# Reading a minibinder's interface with a COQ10 START domain protein

The starting design is an 85-residue helical minibinder that rests its second and third helices against the target, a coenzyme Q-binding protein COQ10 START domain-containing protein from the Cyanobacteriota/Melainabacteria group. All structures and binding effects described here come from computation, and none has been measured.

Target sequence: MKKSLGLLATLAICSFTASPAFSQSPSDGVTGKVEITAPAQAVWDAVHHERQSDPDITYSKVVEQKGNRVLLEQKFNSIPVVGAATCLLVQEETPLKRIDYKMVRSDKFKEMWGSWELAESPSGITLSLHSVLDTGLPYAQSVTNQFLKSKIDARLARVKTAAEGLAQKAH

Starting binder sequence: SYFARRFRRERRRTRRLLRRLRGGEPPSERELEAWDSALARLAVEASERGSEEGRELLEVILEVLEVIERRLKRLRRASRRSSAG

Predicted starting complex, target first:
Amino acid sequence: MKKSLGLLATLAICSFTASPAFSQSPSDGVTGKVEITAPAQAVWDAVHHERQSDPDITYSKVVEQKGNRVLLEQKFNSIPVVGAATCLLVQEETPLKRIDYKMVRSDKFKEMWGSWELAESPSGITLSLHSVLDTGLPYAQSVTNQFLKSKIDARLARVKTAAEGLAQKAH
Amino acid sequence: SYFARRFRRERRRTRRLLRRLRGGEPPSERELEAWDSALARLAVEASERGSEEGRELLEVILEVLEVIERRLKRLRRASRRSSAG
Repeated sequence: MKKSLGLLATLAICSFTASPAFSQSPSDGVTGKVEITAPAQAVWDAVHHERQSDPDITYSKVVEQKGNRVLLEQKFNSIPVVGAATCLLVQEETPLKRIDYKMVRSDKFKEMWGSWELAESPSGITLSLHSVLDTGLPYAQSVTNQFLKSKIDARLARVKTAAEGLAQKAH
Repeated sequence: SYFARRFRRERRRTRRLLRRLRGGEPPSERELEAWDSALARLAVEASERGSEEGRELLEVILEVLEVIERRLKRLRRASRRSSAG
């Protein structure tokens, strides 16, 4: 009976119980950031150009658009392990600030969502990209997260180059 | 080609790791995590090439990752039970 007092202190520590591995939720996702010496408008335009020219996307079709909310059908050409995947997603924009996207349904994905975020910084813009992808394959999440990290880093690098190029031409 | 030879070499190395995991002294949790990370990077690379050698390498990598992930899960459960005692 008296040993239960030590369990109360241990129970407080155990309240940090991370989501069980069985949830398969990539709740943390993968985030990348880059500093871009350019105005917010140039960064915003470069993000939209990147979304249109992304080499990982076979096609992106607007199914419906109502203001800053877009329903998109996208096909990704090669996701590790699962191969080609098609996704219907809702995208919502807050101009010059962020783009949020979330899966409605997919033939291969269990969960997919993310965001682009532009934040003011002393030297221009801190651009962030956060992505969550779960293919439902329990032993492939490390592969999926490594894939996301590689793609995020490449996308941010291309946007930085493009945005800074646009800013130089404006002068 | 260079990539085909490289992927065949990596496939042989990965199969040797699989045999070690199944028959050898159990590696530490830290070693398992390091191998998990390294194999995940190699799997992405093999996937991006799309070659037959890349697919063959990917299959072996996934087999090893299943063993590693199961082993990590058992180690983490055992650690919880020890802490509870």

Binder helix 2 lies along a target helix, with D36, A40, R41, A43, V44 and E48 facing the target's stretch from S142 to K151. The binder's S47 and L62 meet a target loop at P80 and V81, respectively. On binder helix 3, E66, E69 and R70 gather around the target's Y139.

Each step mutates the current lead, meaning the best design so far, and is judged against it. Mutations always refer to binder residues.

## The Y139 contact and the face of helix 2

Q: Is the version with E66V and R70Y predicted to be a better binder than the current lead?

A: No, it is predicted to be a poorer binder, and both mutations are dropped. In the lead, E66 and R70 on helix 3 lie against the target's Y139, whereas the variant cannot be placed reliably on the target. Long, flexible side chains with charged tips may fit around a tyrosine better than a short valine and a rigid ring do, but the two mutations cannot be judged separately.

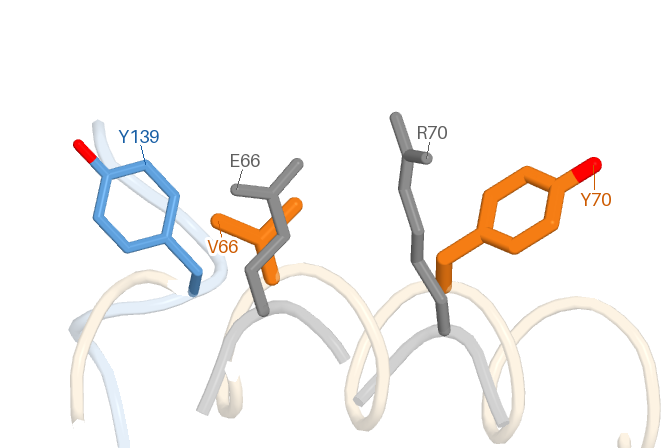
E66V and R70Y beside target Y139, with old side chains in gray, new ones in orange and target residues in blue. Here and below, any dashes link polar atoms that lie close in one sampled model; the text follows the consensus of the predictions, so the two can differ.

Q: Does A43M leave predicted binding increased, decreased or unchanged?

A: Decreased, by a large margin, so alanine stays. A43 on helix 2 sits against the target's V143, and with methionine there the model finds no convincing arrangement of the complex. Both residues are nonpolar, which suggests that the trouble is size: a methyl group fits where a longer chain may hold the helices apart.

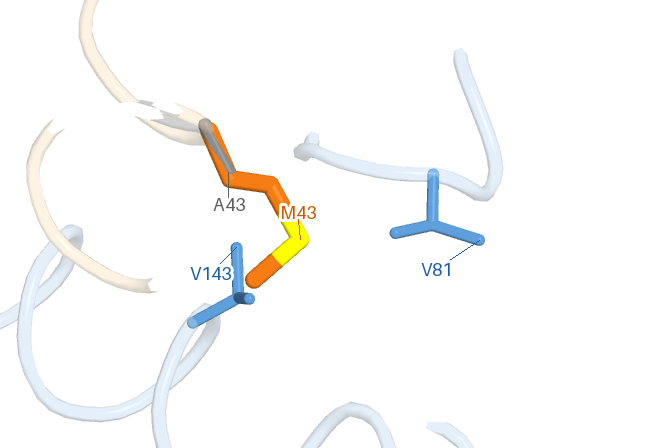
A43M laid onto the earlier design's pose, with target V81 and V143.

Q: Does the R41N variant gain or lose affinity for the target?

A: It loses predicted affinity and is set aside. R41 on helix 2 rests against the target's Q146. Asparagine keeps that contact and adds a hydrogen bond to Q146, so the contacts alone do not explain the loss. One possibility is that asparagine, a poorer helix former than arginine, unsettles helix 2.

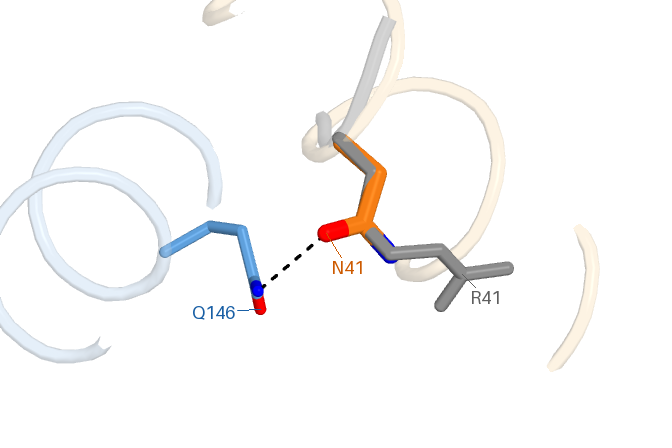
R41N shown with target Q146.

Q: Before E48W goes on an order sheet, is it expected to hurt binding?

A: Yes, predicted binding suffers badly, and the lead keeps its glutamate. E48 on helix 2 forms a salt bridge with the target's K151, while the tryptophan variant has no dependable binding position. Removing the negative charge opposite a lysine probably costs something, and the bulky ring may add to the damage.

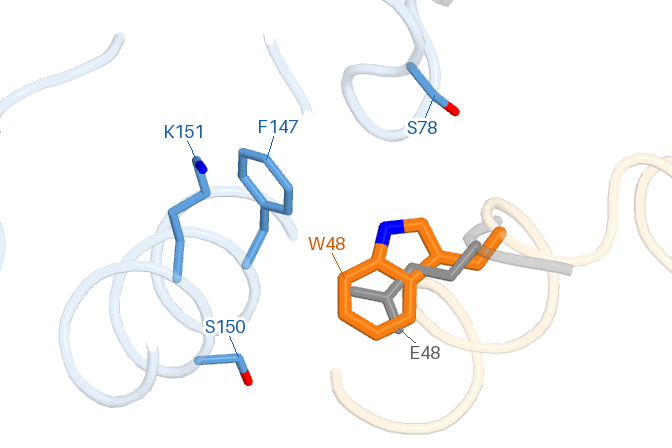
E48W shown with target S78, F147, S150 and K151.

## Helix 3 against V81 and Y139

Q: If L62T and K73I were made together, would the result be a stronger or weaker binder?

A: Much weaker, according to the prediction, so neither is kept. Both sit on helix 3, where L62 touches the target's V81 and K73 has no consistent partner on the target. The model is unsure how the variant docks. Replacing leucine with shorter, more polar threonine could strip away a hydrophobic contact, although K73I may contribute too.

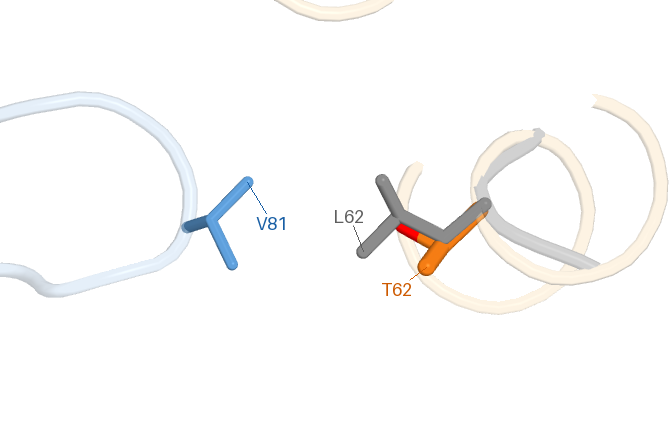
L62T laid onto the earlier design's pose, with target V81.

Q: Would you rate E69M as positive, negative or null for affinity?

A: Most likely negative, with a large predicted loss, and the lead is unchanged. E69 on helix 3 lies against the target's Y139, but the methionine variant yields no trustworthy complex. Methionine offers similar reach with a nonpolar end, so something about glutamate's end group may matter here.

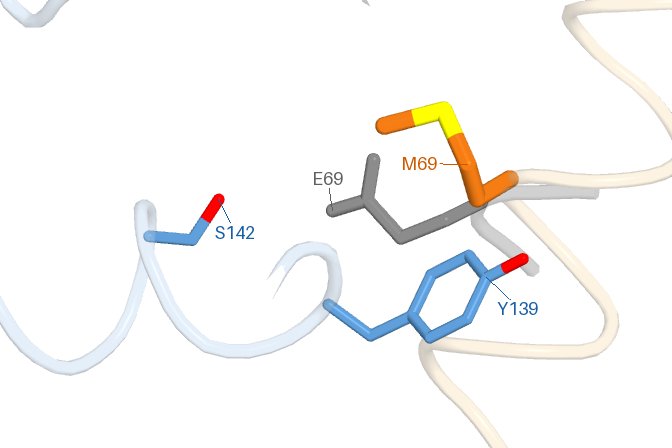
E69M laid onto the earlier design's pose, with target Y139 and S142.

Q: Is the E69Q version expected to bind better than the current lead?

A: Yes, it is the better binder in the prediction, and it becomes the lead. Q69 lies against the target's Y139 just as E69 does, so no new contact accounts for the gain. Glutamine keeps glutamate's shape and polarity while shedding its charge. Taken with the methionine result, this suggests that the position suits a polar end group, preferably a neutral one.

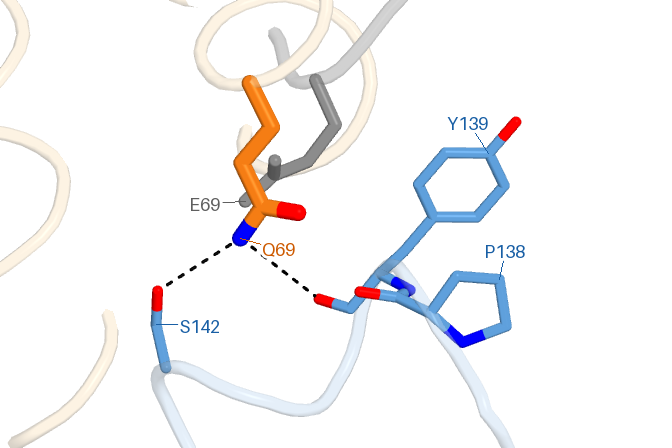
E69Q shown with target P138, Y139 and S142.

## Helix 2 opposite V143

Q: How would you classify the effect of A40V with E66F on binding: increased, decreased or unchanged?

A: Predicted binding is sharply decreased, and the lead continues with E69Q alone. A40 on helix 2 nestles against the target's S142 and V143, and E66 on helix 3 meets the target's Y139. The variant has no well-defined placement. Branched valine might crowd the helix contact, or phenylalanine might sit poorly by the tyrosine, and this step cannot tell which.

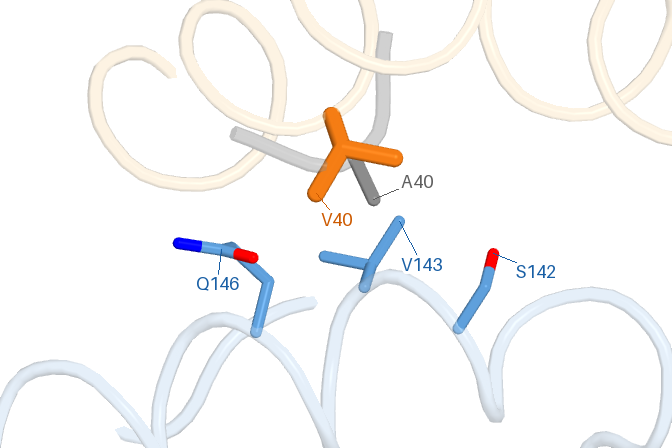
A40V shown with target S142, V143 and Q146.

Q: Is affinity gained or lost with V44Y?

A: A great deal of predicted affinity is lost, so valine remains. V44 occupies the middle of the helix 2 face, touching the target's V143, Q146 and F147. With tyrosine, the model cannot settle on a bound structure. A compact hydrophobic residue seems to fill this space already, leaving little room for a ring with a hydroxyl.

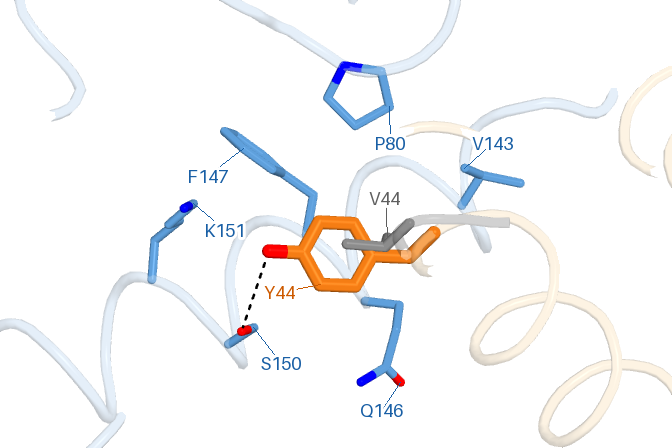
V44Y shown with target P80, V143, Q146, F147, S150 and K151.

Q: Would A40H harm binding to the target?

A: Yes, modelled binding suffers severely, and the mutation is discarded. Alanine's close fit against the target's S142 and V143 gives way to a complex too uncertain to interpret. This time position 40 changes alone, so the loss belongs to it. Histidine's polar ring is probably too large for the gap between the helices.

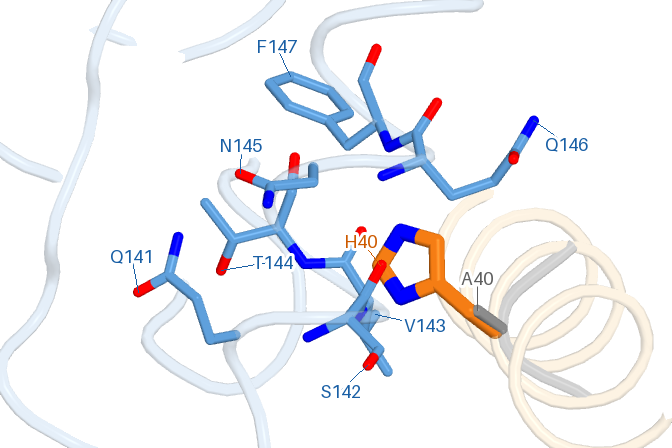
A40H laid onto the earlier design's pose, with target Q141, S142, V143, T144, N145, Q146 and F147.

## Around the target's S78–G83 loop and beyond

Q: Would R6L together with S47W make a stronger or weaker binder?

A: Stronger, in the prediction, and both mutations join E69Q in the lead. Position 6 on helix 1 has no lasting contact with the target as either arginine or leucine. On helix 2, S47 touches only the target's P80, whereas W47 hydrogen bonds to the target's S78 and spreads across its I79, P80, V81 and G83. The binder also moves on the target.

Tryptophan's broad ring is a plausible match for this largely nonpolar loop. That makes it the likelier source of the gain, though this step does not separate it from R6L.

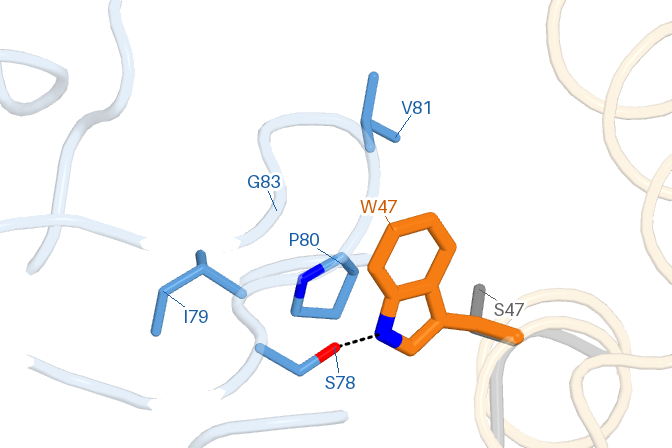
S47W with target S78, I79, P80, V81 and G83, the old binder laid onto the new pose.

Q: Is A84S positive, negative or null for affinity?

A: Most likely null, since predicted binding is about the same, and the lead keeps alanine. Position 84 lies at the far end of helix 3, and neither residue makes regular contact with the target. The modelled binder sits somewhat differently, but a small change away from the interface apparently matters little.

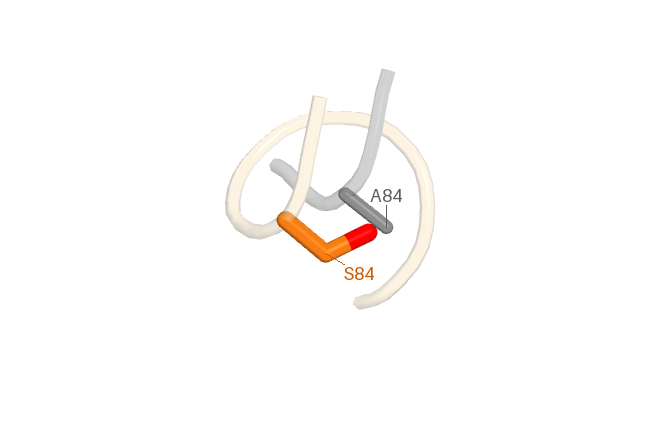
A84S with the old binder laid onto the new pose and no target residue near enough to draw.

Q: Is the W47Q version a better binder than the current lead?

A: No, it is predicted to be a far poorer binder, so tryptophan stays. Q47 retains a hydrogen bond to the target's S78 and contact with its P80, but loses the target's I79, V81 and G83 as the binder repositions. Because L6 is present in both designs, this step isolates position 47. Serine and glutamine both cover little of the loop, which suggests that tryptophan's value lies in its broad surface and that the hydrogen bond alone is not enough.

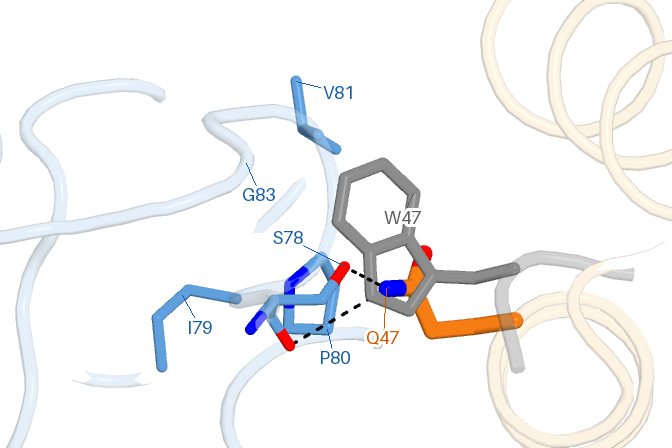
W47Q shown with target S78, I79, P80, V81 and G83.

Q: With A40L, is binding increased, decreased or unchanged?

A: Greatly decreased in the model, and A40 is retained. Alanine fits against the target's S142 and V143, while the leucine variant cannot be docked with any certainty. Polar histidine and nonpolar leucine each do badly as single mutations, pointing to size as the shared problem. The paired step containing valine is consistent with that reading.

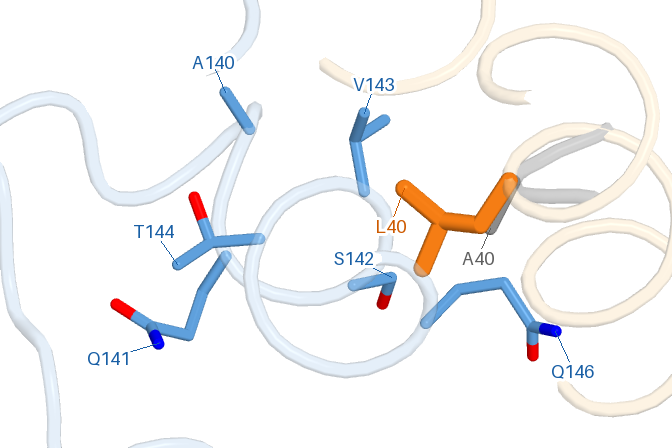
A40L laid onto the earlier design's pose, with target A140, Q141, S142, V143, T144 and Q146.

Q: Does the L58V variant gain or lose affinity?

A: It gains predicted affinity and becomes the lead. L58 on helix 3 has no regular contact with the target, while V58 just grazes the target's V81 and the binder's placement changes. So faint a contact hardly explains the gain. The smaller side chain may act indirectly, altering how the binder's helices settle against the loop.

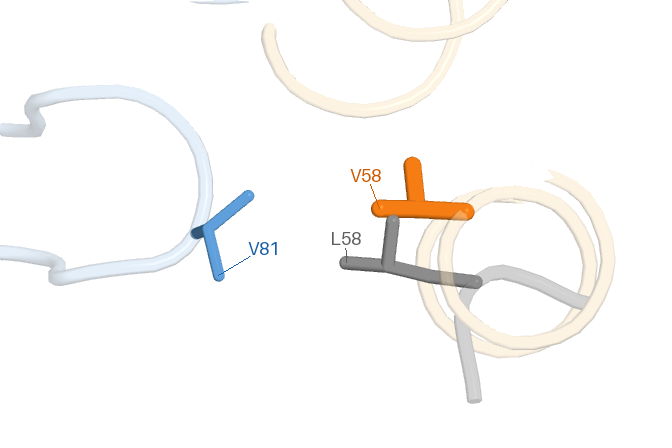
L58V shown with target V81.

## The interface as a whole

The best design overall carries R6L, S47W, L58V and E69Q. It is predicted to bind far better than the starting design, and its interface is modelled with confidence.

Final binder sequence: SYFARLFRRERRRTRRLLRRLRGGEPPSERELEAWDSALARLAVEAWERGSEEGRELVEVILEVLEVIQRRLKRLRRASRRSSAG

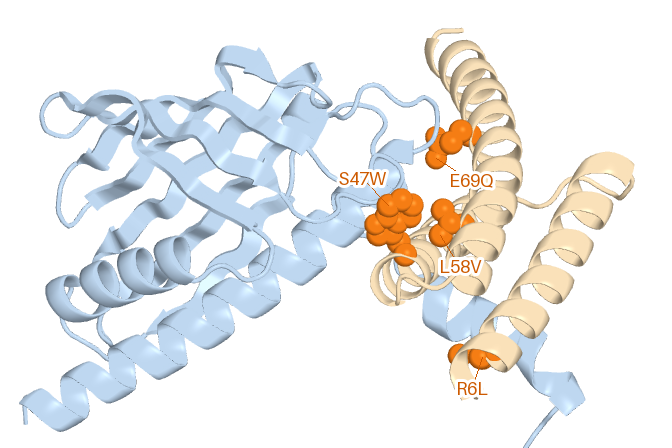
The whole final complex, with the target in pale blue, the binder in pale orange and side chains that differ from the start as orange spheres.

Against the target's helix, the predictions favor a close fit of small binder side chains: alanine at 40 and 43 and valine at 44. Around them, they favor keeping R41 against the target's Q146 and E48 paired with its K151. The binder's D36 hydrogen bonds to the target's S142, but is never varied.

At the target's S78–G83 loop, the predictions favor a broad aromatic side chain, tryptophan, at binder position 47, with valine at 58. At the target's Y139, they favor neutral, polar glutamine at binder position 69. The binder's L62, E66 and R70 also contact the target and seem worth keeping, though they are changed only in pairs of mutations.

The changes to avoid, on these predictions, are added bulk at binder positions 40, 43 and 44, asparagine at 41, tryptophan in place of the salt bridge at 48, a smaller polar residue at 47 and methionine at 69.